Sequence Variation in a Nanobody Directed at LSm8

A site built from β-strands and an adjoining helix poses two chemical problems at once: exposed backbone groups need hydrogen-bond partners, and the side chains around them need a complementary surface. Here the site belonged to the U6 snRNA-associated Sm-like protein LSm8, and the binder was a 126-residue nanobody.

Target sequence: MTSALENYINRTVAVITSDGRMIVGTLKGFDQTINLILDESHERVFSSSQGVEQVVLGLYIVRGDNV

Starting nanobody: EVQLVESGGGVVQPGGSLRLSCAASGFTFSRNTMYWYRQAAGIERELIASITVGGIPYYVKSVKGRFTISRDNSENTMYLQMNSLRAEDTGLYYCAKEPRGIPGIILMSNGGMDYWGQGTLVTVSS

Predicted complex (target, then binder):
């Protein structure tokens, strides 16, 4: 599990959380429980009337239990 | 052994449509995010679309709205429906997978793929 995450380090990824959010950012770090550190991140917020909106998050941690 | 086999390429006029398939074997298809890349002559392969384990798609800007990615886990097959084709869509289309993907994480940039098919050629010309 954690060795697979090494392939993502310093790459731009989209993380789909368990509640359906899409967090896009550069993966800078992780731990054995898959908590992720994303840099220069934003959330993509989808709406039927507005299309895709981006909410800037900056440095953001996605908890492993939400991945 | 992992095998990815693309099919459905051909010659089509601008504005036309093609449906590509990627038949997969040698791994648990349903547990892998899958990717489409394309390669024009003289250029590195570029990511164009991906689909998560749960069926959530991602598209690069140049194809969004024209291409639709889908998957059928019971058939171990991924599809790319290409509509409103343009001359710049000409190229060799590959399906790809990461060595060990994580469900719910999508690579948004080129690279990171260890397994590729042979490619299927799409030519858009009048």
């Amino acid at each position: 599990m954690t060795s697979a995450l090494e392939n993502y380090i310093n790459r731009t990824v989209a993380v789909i959380t368990s509640d359906g959010r899409m967090i896009v950012g550069t993966l800078k770090g992780f731990d054995q429980t898959i908590n992720l550190i994303l840099d220069e991140s934003h959330e993509r917020v989808f709406s039927s009337s507005q299309g895709v909106e981006q909410v800037v998050l900056g440095l953001y941690i996605v908890r492993g239990d939400n991945v | 052994e992992v095998q990815l086999v693309e099919s459905g390429g051909g010659v089509v006029q601008p504005g036309g449509s093609l449906r590509l398939s990627c038949a997969a074997s040698g791994f648990t298809f349903s547990r892998n995010t899958m990717y489409w890349y394309r390669q024009a002559a003289g250029i590195e392969r570029e990511l164009i679309a991906s689909i998560t384990v749960g069926g959530i798609p991602y598209y690069v800007k140049s194809v969004k709205g024209r291409f639709t990615i889908s998957r059928d886990n019971s058939e171990n097959t991924m599809y790319l429906q290409m509509n409103s084709l343009r001359a710049e869509d000409t190229g060799l289309y590959y399906c790809a997978k990461e060595p060990r993907g994580i469900p719910g994480i999508i690579l948004m940039s080129n690279g990171g793929m260890d397994y590729w098919g042979q490619g299927t050629l799409v030519t858009v010309s009048s």

Residues were numbered sequentially along each chain, without an antibody numbering scheme. Initially, the nanobody's CDR3 loop paired through the backbones of G104, I106 and M108 with target I16, A14 and T12, while its E98, I102, I105 and L107 gathered around target Y8. Each design mutated the template, meaning the best nanobody up to that point. All structures and outcomes were computed predictions, untested by experiment.

1. S109G was predicted to leave the nanobody about as potent a binder as the template. The serine had only grazed target R11 and T12, and glycine made no lasting contact, although the backbone of binder G111 gained a hydrogen bond to target R11. The template was retained.

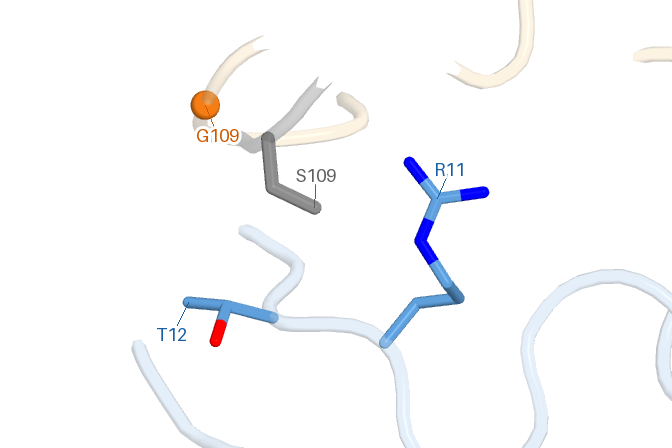
S109G beside target R11 and T12, with the old side chain gray, the new one orange and target residues blue. Each close-up shows one of several predicted models, with close polar atoms joined by dashes; the discussion ignores those that don't recur across predictions.

2. Variant P99T showed a computed gain in affinity and became the template. Proline had brushed target N7, whereas threonine had no steady partner. Binder G111 gained a backbone hydrogen bond to target R11, but this had brought no benefit in design 1, so the contacts left the gain unexplained.

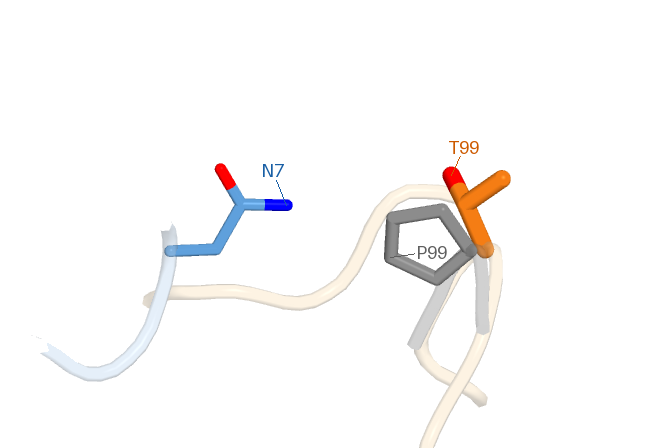
P99T shown with target N7.

3. For N110Y, predicted binding was up, and the mutation was carried forward. A backbone hydrogen bond to target R11 disappeared, and tyrosine formed no stable contact. Elsewhere, binder I56 and K64 settled against target I16 and F46, respectively, suggesting an indirect benefit.

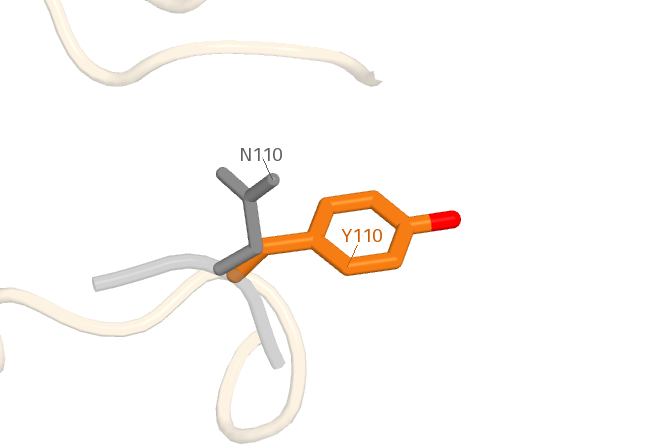
N110Y, with no target residue near enough to draw.

4. I106L was expected to weaken binding greatly and was set aside. Like isoleucine, leucine paired with the backbone of target A14 and rested against that residue, but binder K64 lost target F46. Isoleucine's β-branching, which favors extended strands, may have mattered.

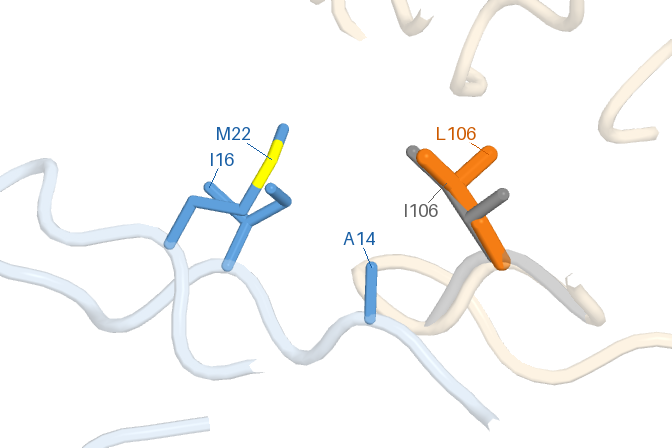
I106L among target A14, I16 and M22.

5. The L107W mutant was predicted to bind far less avidly than the template. Leucine had lain against target Y8 and R11, whereas the mutant could not be placed reliably. The bulky indole probably fitted that space poorly.

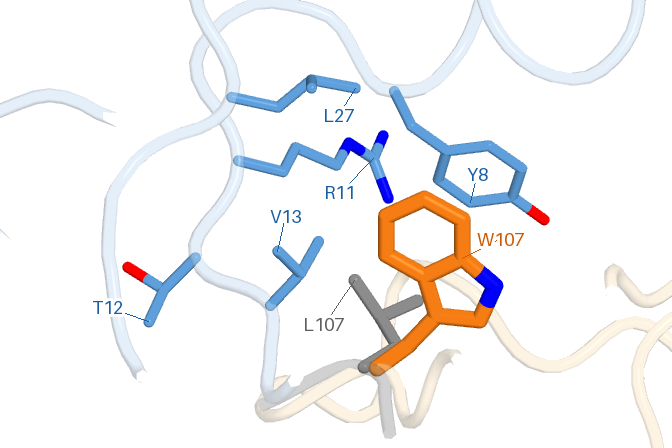
L107W with target Y8, R11, T12, V13 and L27.

6. E98P with M108L left modelled potency about equal, and neither was adopted. Glutamate had hydrogen-bonded to and pressed against target Y8, which proline scarcely reached. Leucine preserved methionine's backbone bond to target T12 and its packing with T12, V13, A14 and V24. The mutations may have been individually neutral or have offset each other.

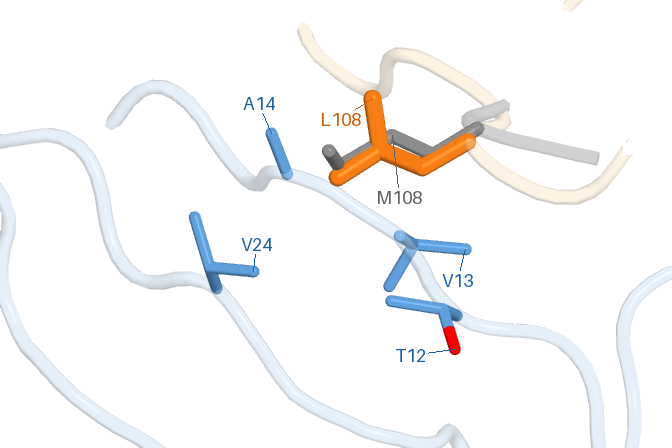
M108L against target T12, V13, A14 and V24.

7. Variant Y58F, in CDR2, showed essentially no change in computed affinity, so the template stood. Phenylalanine still lay against target M22 and R44 but lacked the hydrogen bond to R44, and binder M108 lost contact with target A14. The hydroxyl appeared dispensable.

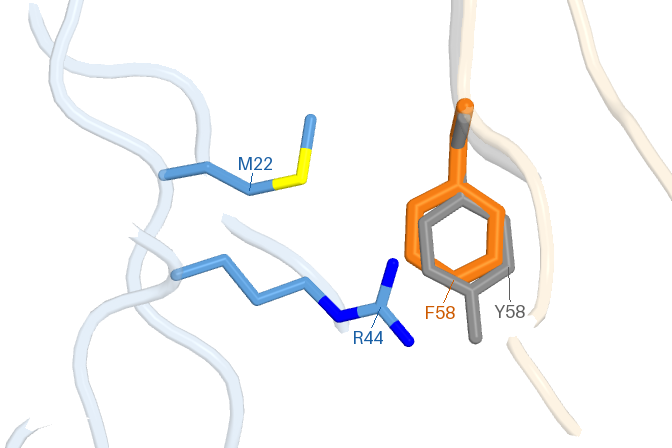
Y58F beside target M22 and R44.

8. For I105N, predicted binding was sharply down. Isoleucine had nestled against target Y8 and V13, and no dependable arrangement emerged with asparagine. A polar amide was presumably a poor substitute on this hydrophobic patch.

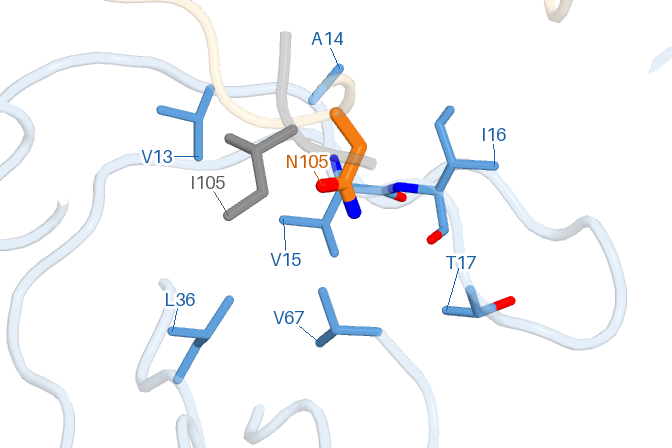
I105N laid onto the template's pose, near target V13, V15, L36 and V67.

9. I105T was expected to weaken binding severely. The contacts with target Y8 and V13 gave way to an uncertain placement. Threonine is β-branched like isoleucine but smaller and more polar, suggesting that branching alone was insufficient.

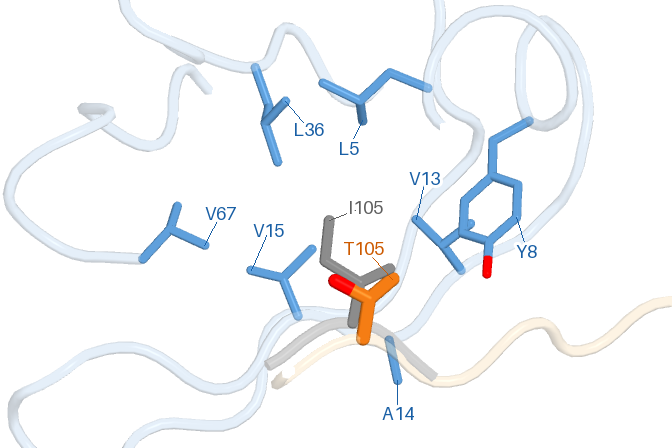
I105T with target L5, Y8, V13 and V15.

10. The G104L and G111S double mutant was predicted to bind much less avidly than the template. Binder G104 had paired with the backbone of target I16, and binder G111 had skimmed target R11. With no reliable complex for the mutant, the loss could not be traced to either mutation.

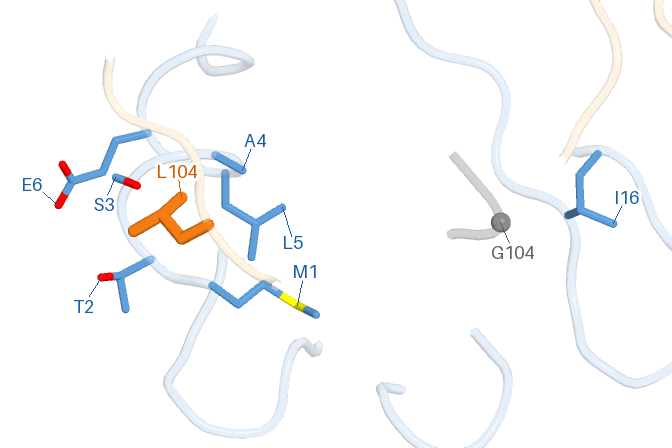
G104L laid onto the template's pose, near target M1, A4, L5 and I16.

11. G104Y made the nanobody more potent in the model and joined the template. Tyrosine kept the backbone bond to target I16 and added packing against target V67, although binder I102 lost contact with target M1. The ring plausibly covered nonpolar surface beyond glycine's reach, and glycine was evidently not required here.

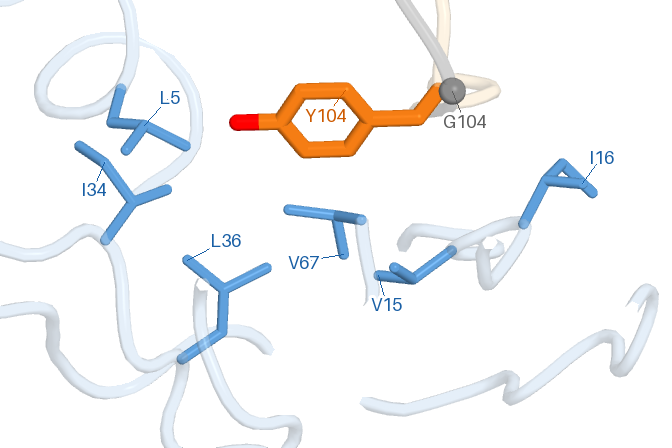
G104Y among target L5, V15, I16, I34, L36 and V67.

12. The variant combining M108Y and S109D showed a large loss in computed affinity. Tyrosine retained methionine's contacts, and aspartate replaced the hydrogen bond that serine by then made to target R11 with a salt bridge. Binder Y104 gained packing against target I16, while binder I106 lost its packing against target A14. These exchanges neither clearly explained the loss nor singled out one mutation.

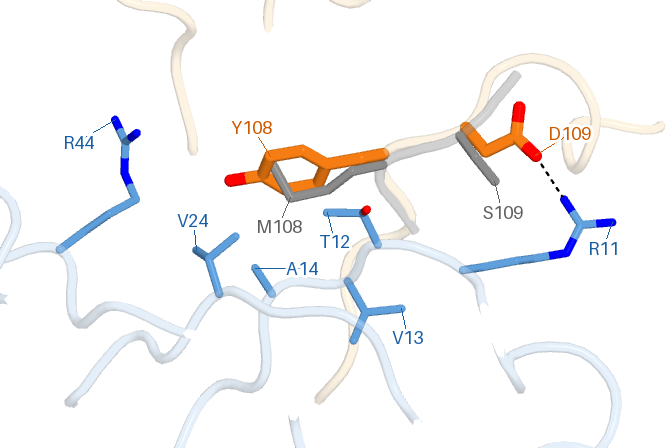
M108Y and S109D with target R11, T12, V13, A14, V24 and R44.

13. For I105Y, predicted binding was down steeply. Isoleucine had fitted against target Y8 and V13, but the tyrosine variant found no trustworthy position. Together with designs 8 and 9, this suggested a need for a compact, nonpolar side chain.

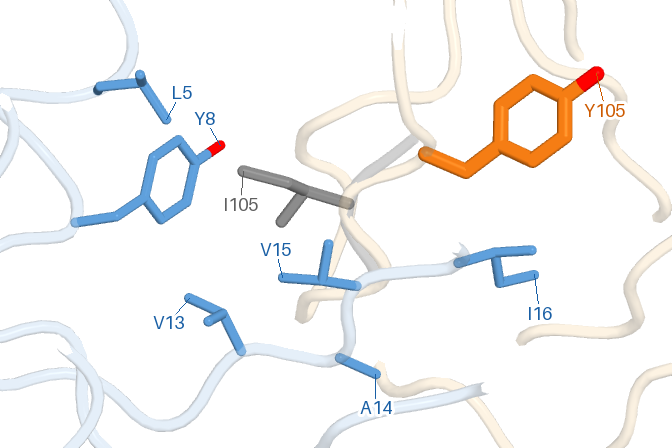
I105Y near target L5, Y8, V13 and V15.

14. M108L with Y110N was expected to strengthen binding, and both entered the template. Leucine maintained methionine's contacts, the restored asparagine recovered its backbone hydrogen bond to target R11, and binder S109 gained a backbone bond with target T12. Longer strand pairing may have helped. Neither mutation could be credited alone, and since the opposite change at binder position 110 had been favored in design 3, context probably mattered.

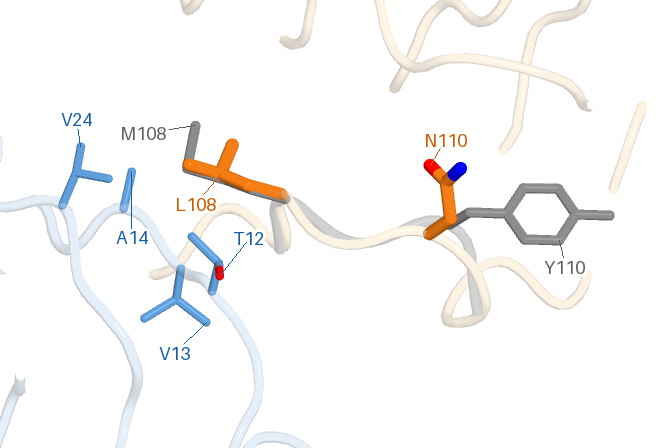
M108L and Y110N with target T12, V13, A14 and V24.

15. The I106L and G111R double mutant was predicted to bind far less avidly than the template. Leucine kept the contacts with target A14, and arginine, like glycine, hardly met target R11. However, binder I56, Y59 and K64 lost their respective contacts with target I16, R44 and V52. Design 4 suggested that I106L could have sufficed for the loss.

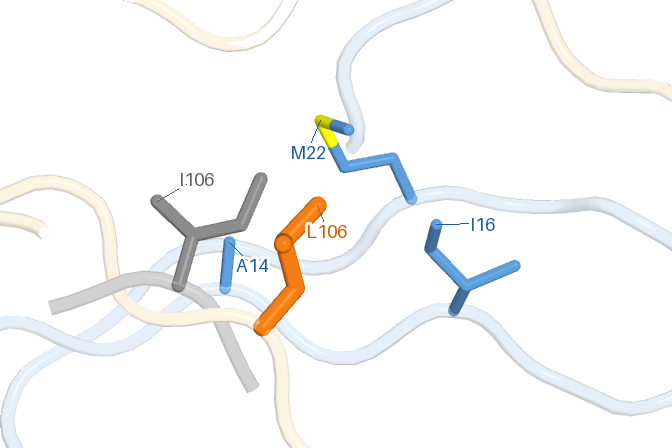
I106L beside target A14, I16 and M22.

16. I106F rendered the modelled binder much less potent. Phenylalanine preserved the interactions with target A14 and also reached I16 and M22, but binder Y58, Y59 and K64 lost contacts with target M22, R44 and V52, respectively. The larger ring may have gained its contacts by displacing CDR2 and the neighboring framework.

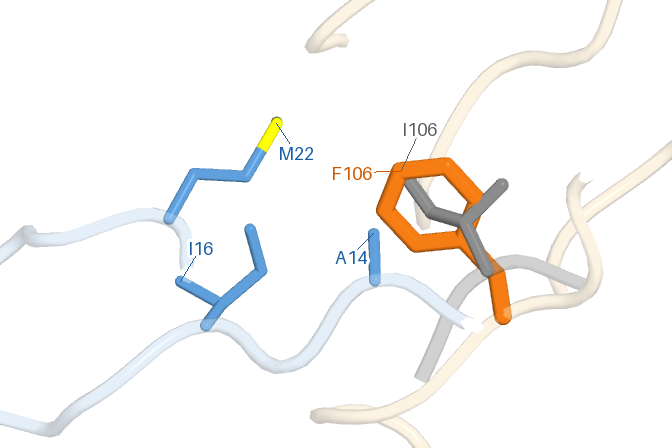
I106F among target A14, I16 and M22.

17. The variant pairing I105V with L107W showed a large loss in predicted affinity. Both positions kept their partners, and tryptophan added target N7. Yet binder Y58 parted from target M22, and binder Y59 and I102 lost backbone hydrogen bonds to target R44 and Y8. Design 5 made tryptophan the likelier cause, though valine was never tested alone.

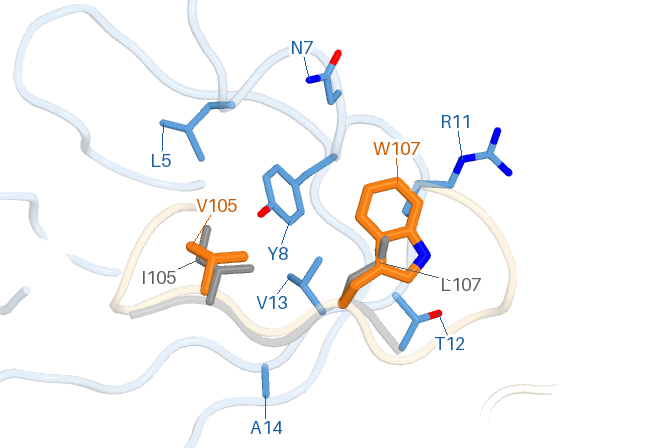
I105V and L107W with target N7, Y8, R11 and V13.

18. L107R was expected to weaken binding drastically. Leucine had contacted target Y8 and R11, whereas the arginine variant yielded no well-defined complex. A long, positively charged side chain was probably ill suited to lie beside the target's own arginine.

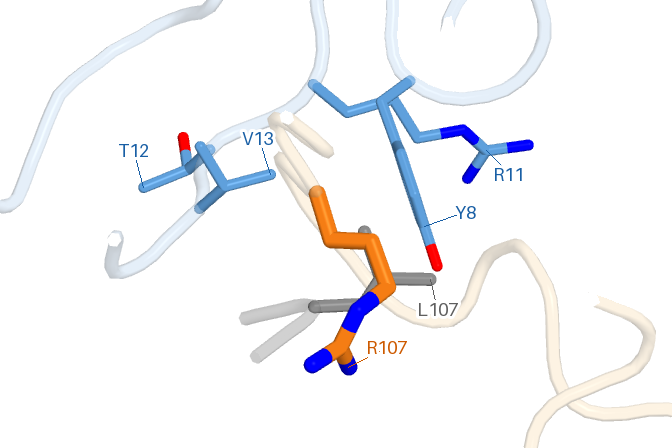
L107R laid onto the template's pose, near target Y8, R11, T12 and V13.

Design 14 was the best overall. It differed from the starting nanobody by P99T, G104Y and M108L, had a confidently modelled interface, and was predicted to bind far better.

Final nanobody: EVQLVESGGGVVQPGGSLRLSCAASGFTFSRNTMYWYRQAAGIERELIASITVGGIPYYVKSVKGRFTISRDNSENTMYLQMNSLRAEDTGLYYCAKETRGIPYIILLSNGGMDYWGQGTLVTVSS

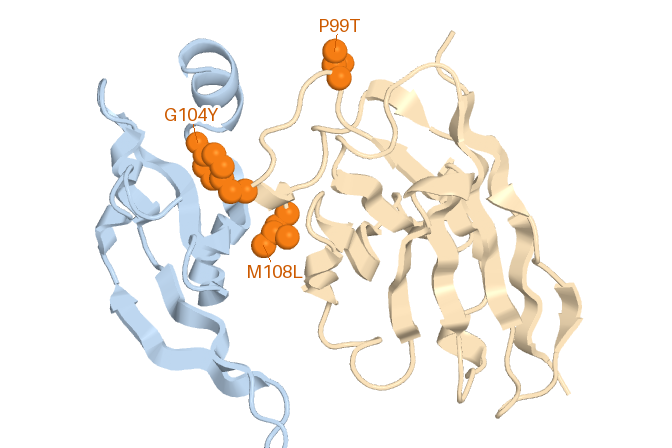
The final complex, with the target pale blue, the binder pale orange and side chains differing from the start as orange spheres.

The predictions favored a CDR3 that ran alongside the target strand, with binder positions 104, 106, 108 and 109 pairing through their backbones with target I16, A14 and T12. The preferred binder side chains were tyrosine at 104 against target V67, isoleucine at 105 against target Y8 and V13, isoleucine at 106 over target A14, and leucine at 107 against target Y8 and R11. Leucine or methionine suited binder position 108. Binder E98 and I102 engaged the helix, while binder I56, Y59, K64 and an aromatic ring at 58 formed a second contact area.

The predictions disfavored polar or bulky residues at binder position 105, leucine or phenylalanine at 106, and tryptophan or arginine at 107. They also weighed against extra local contacts that came at the expense of the CDR2 and framework surface.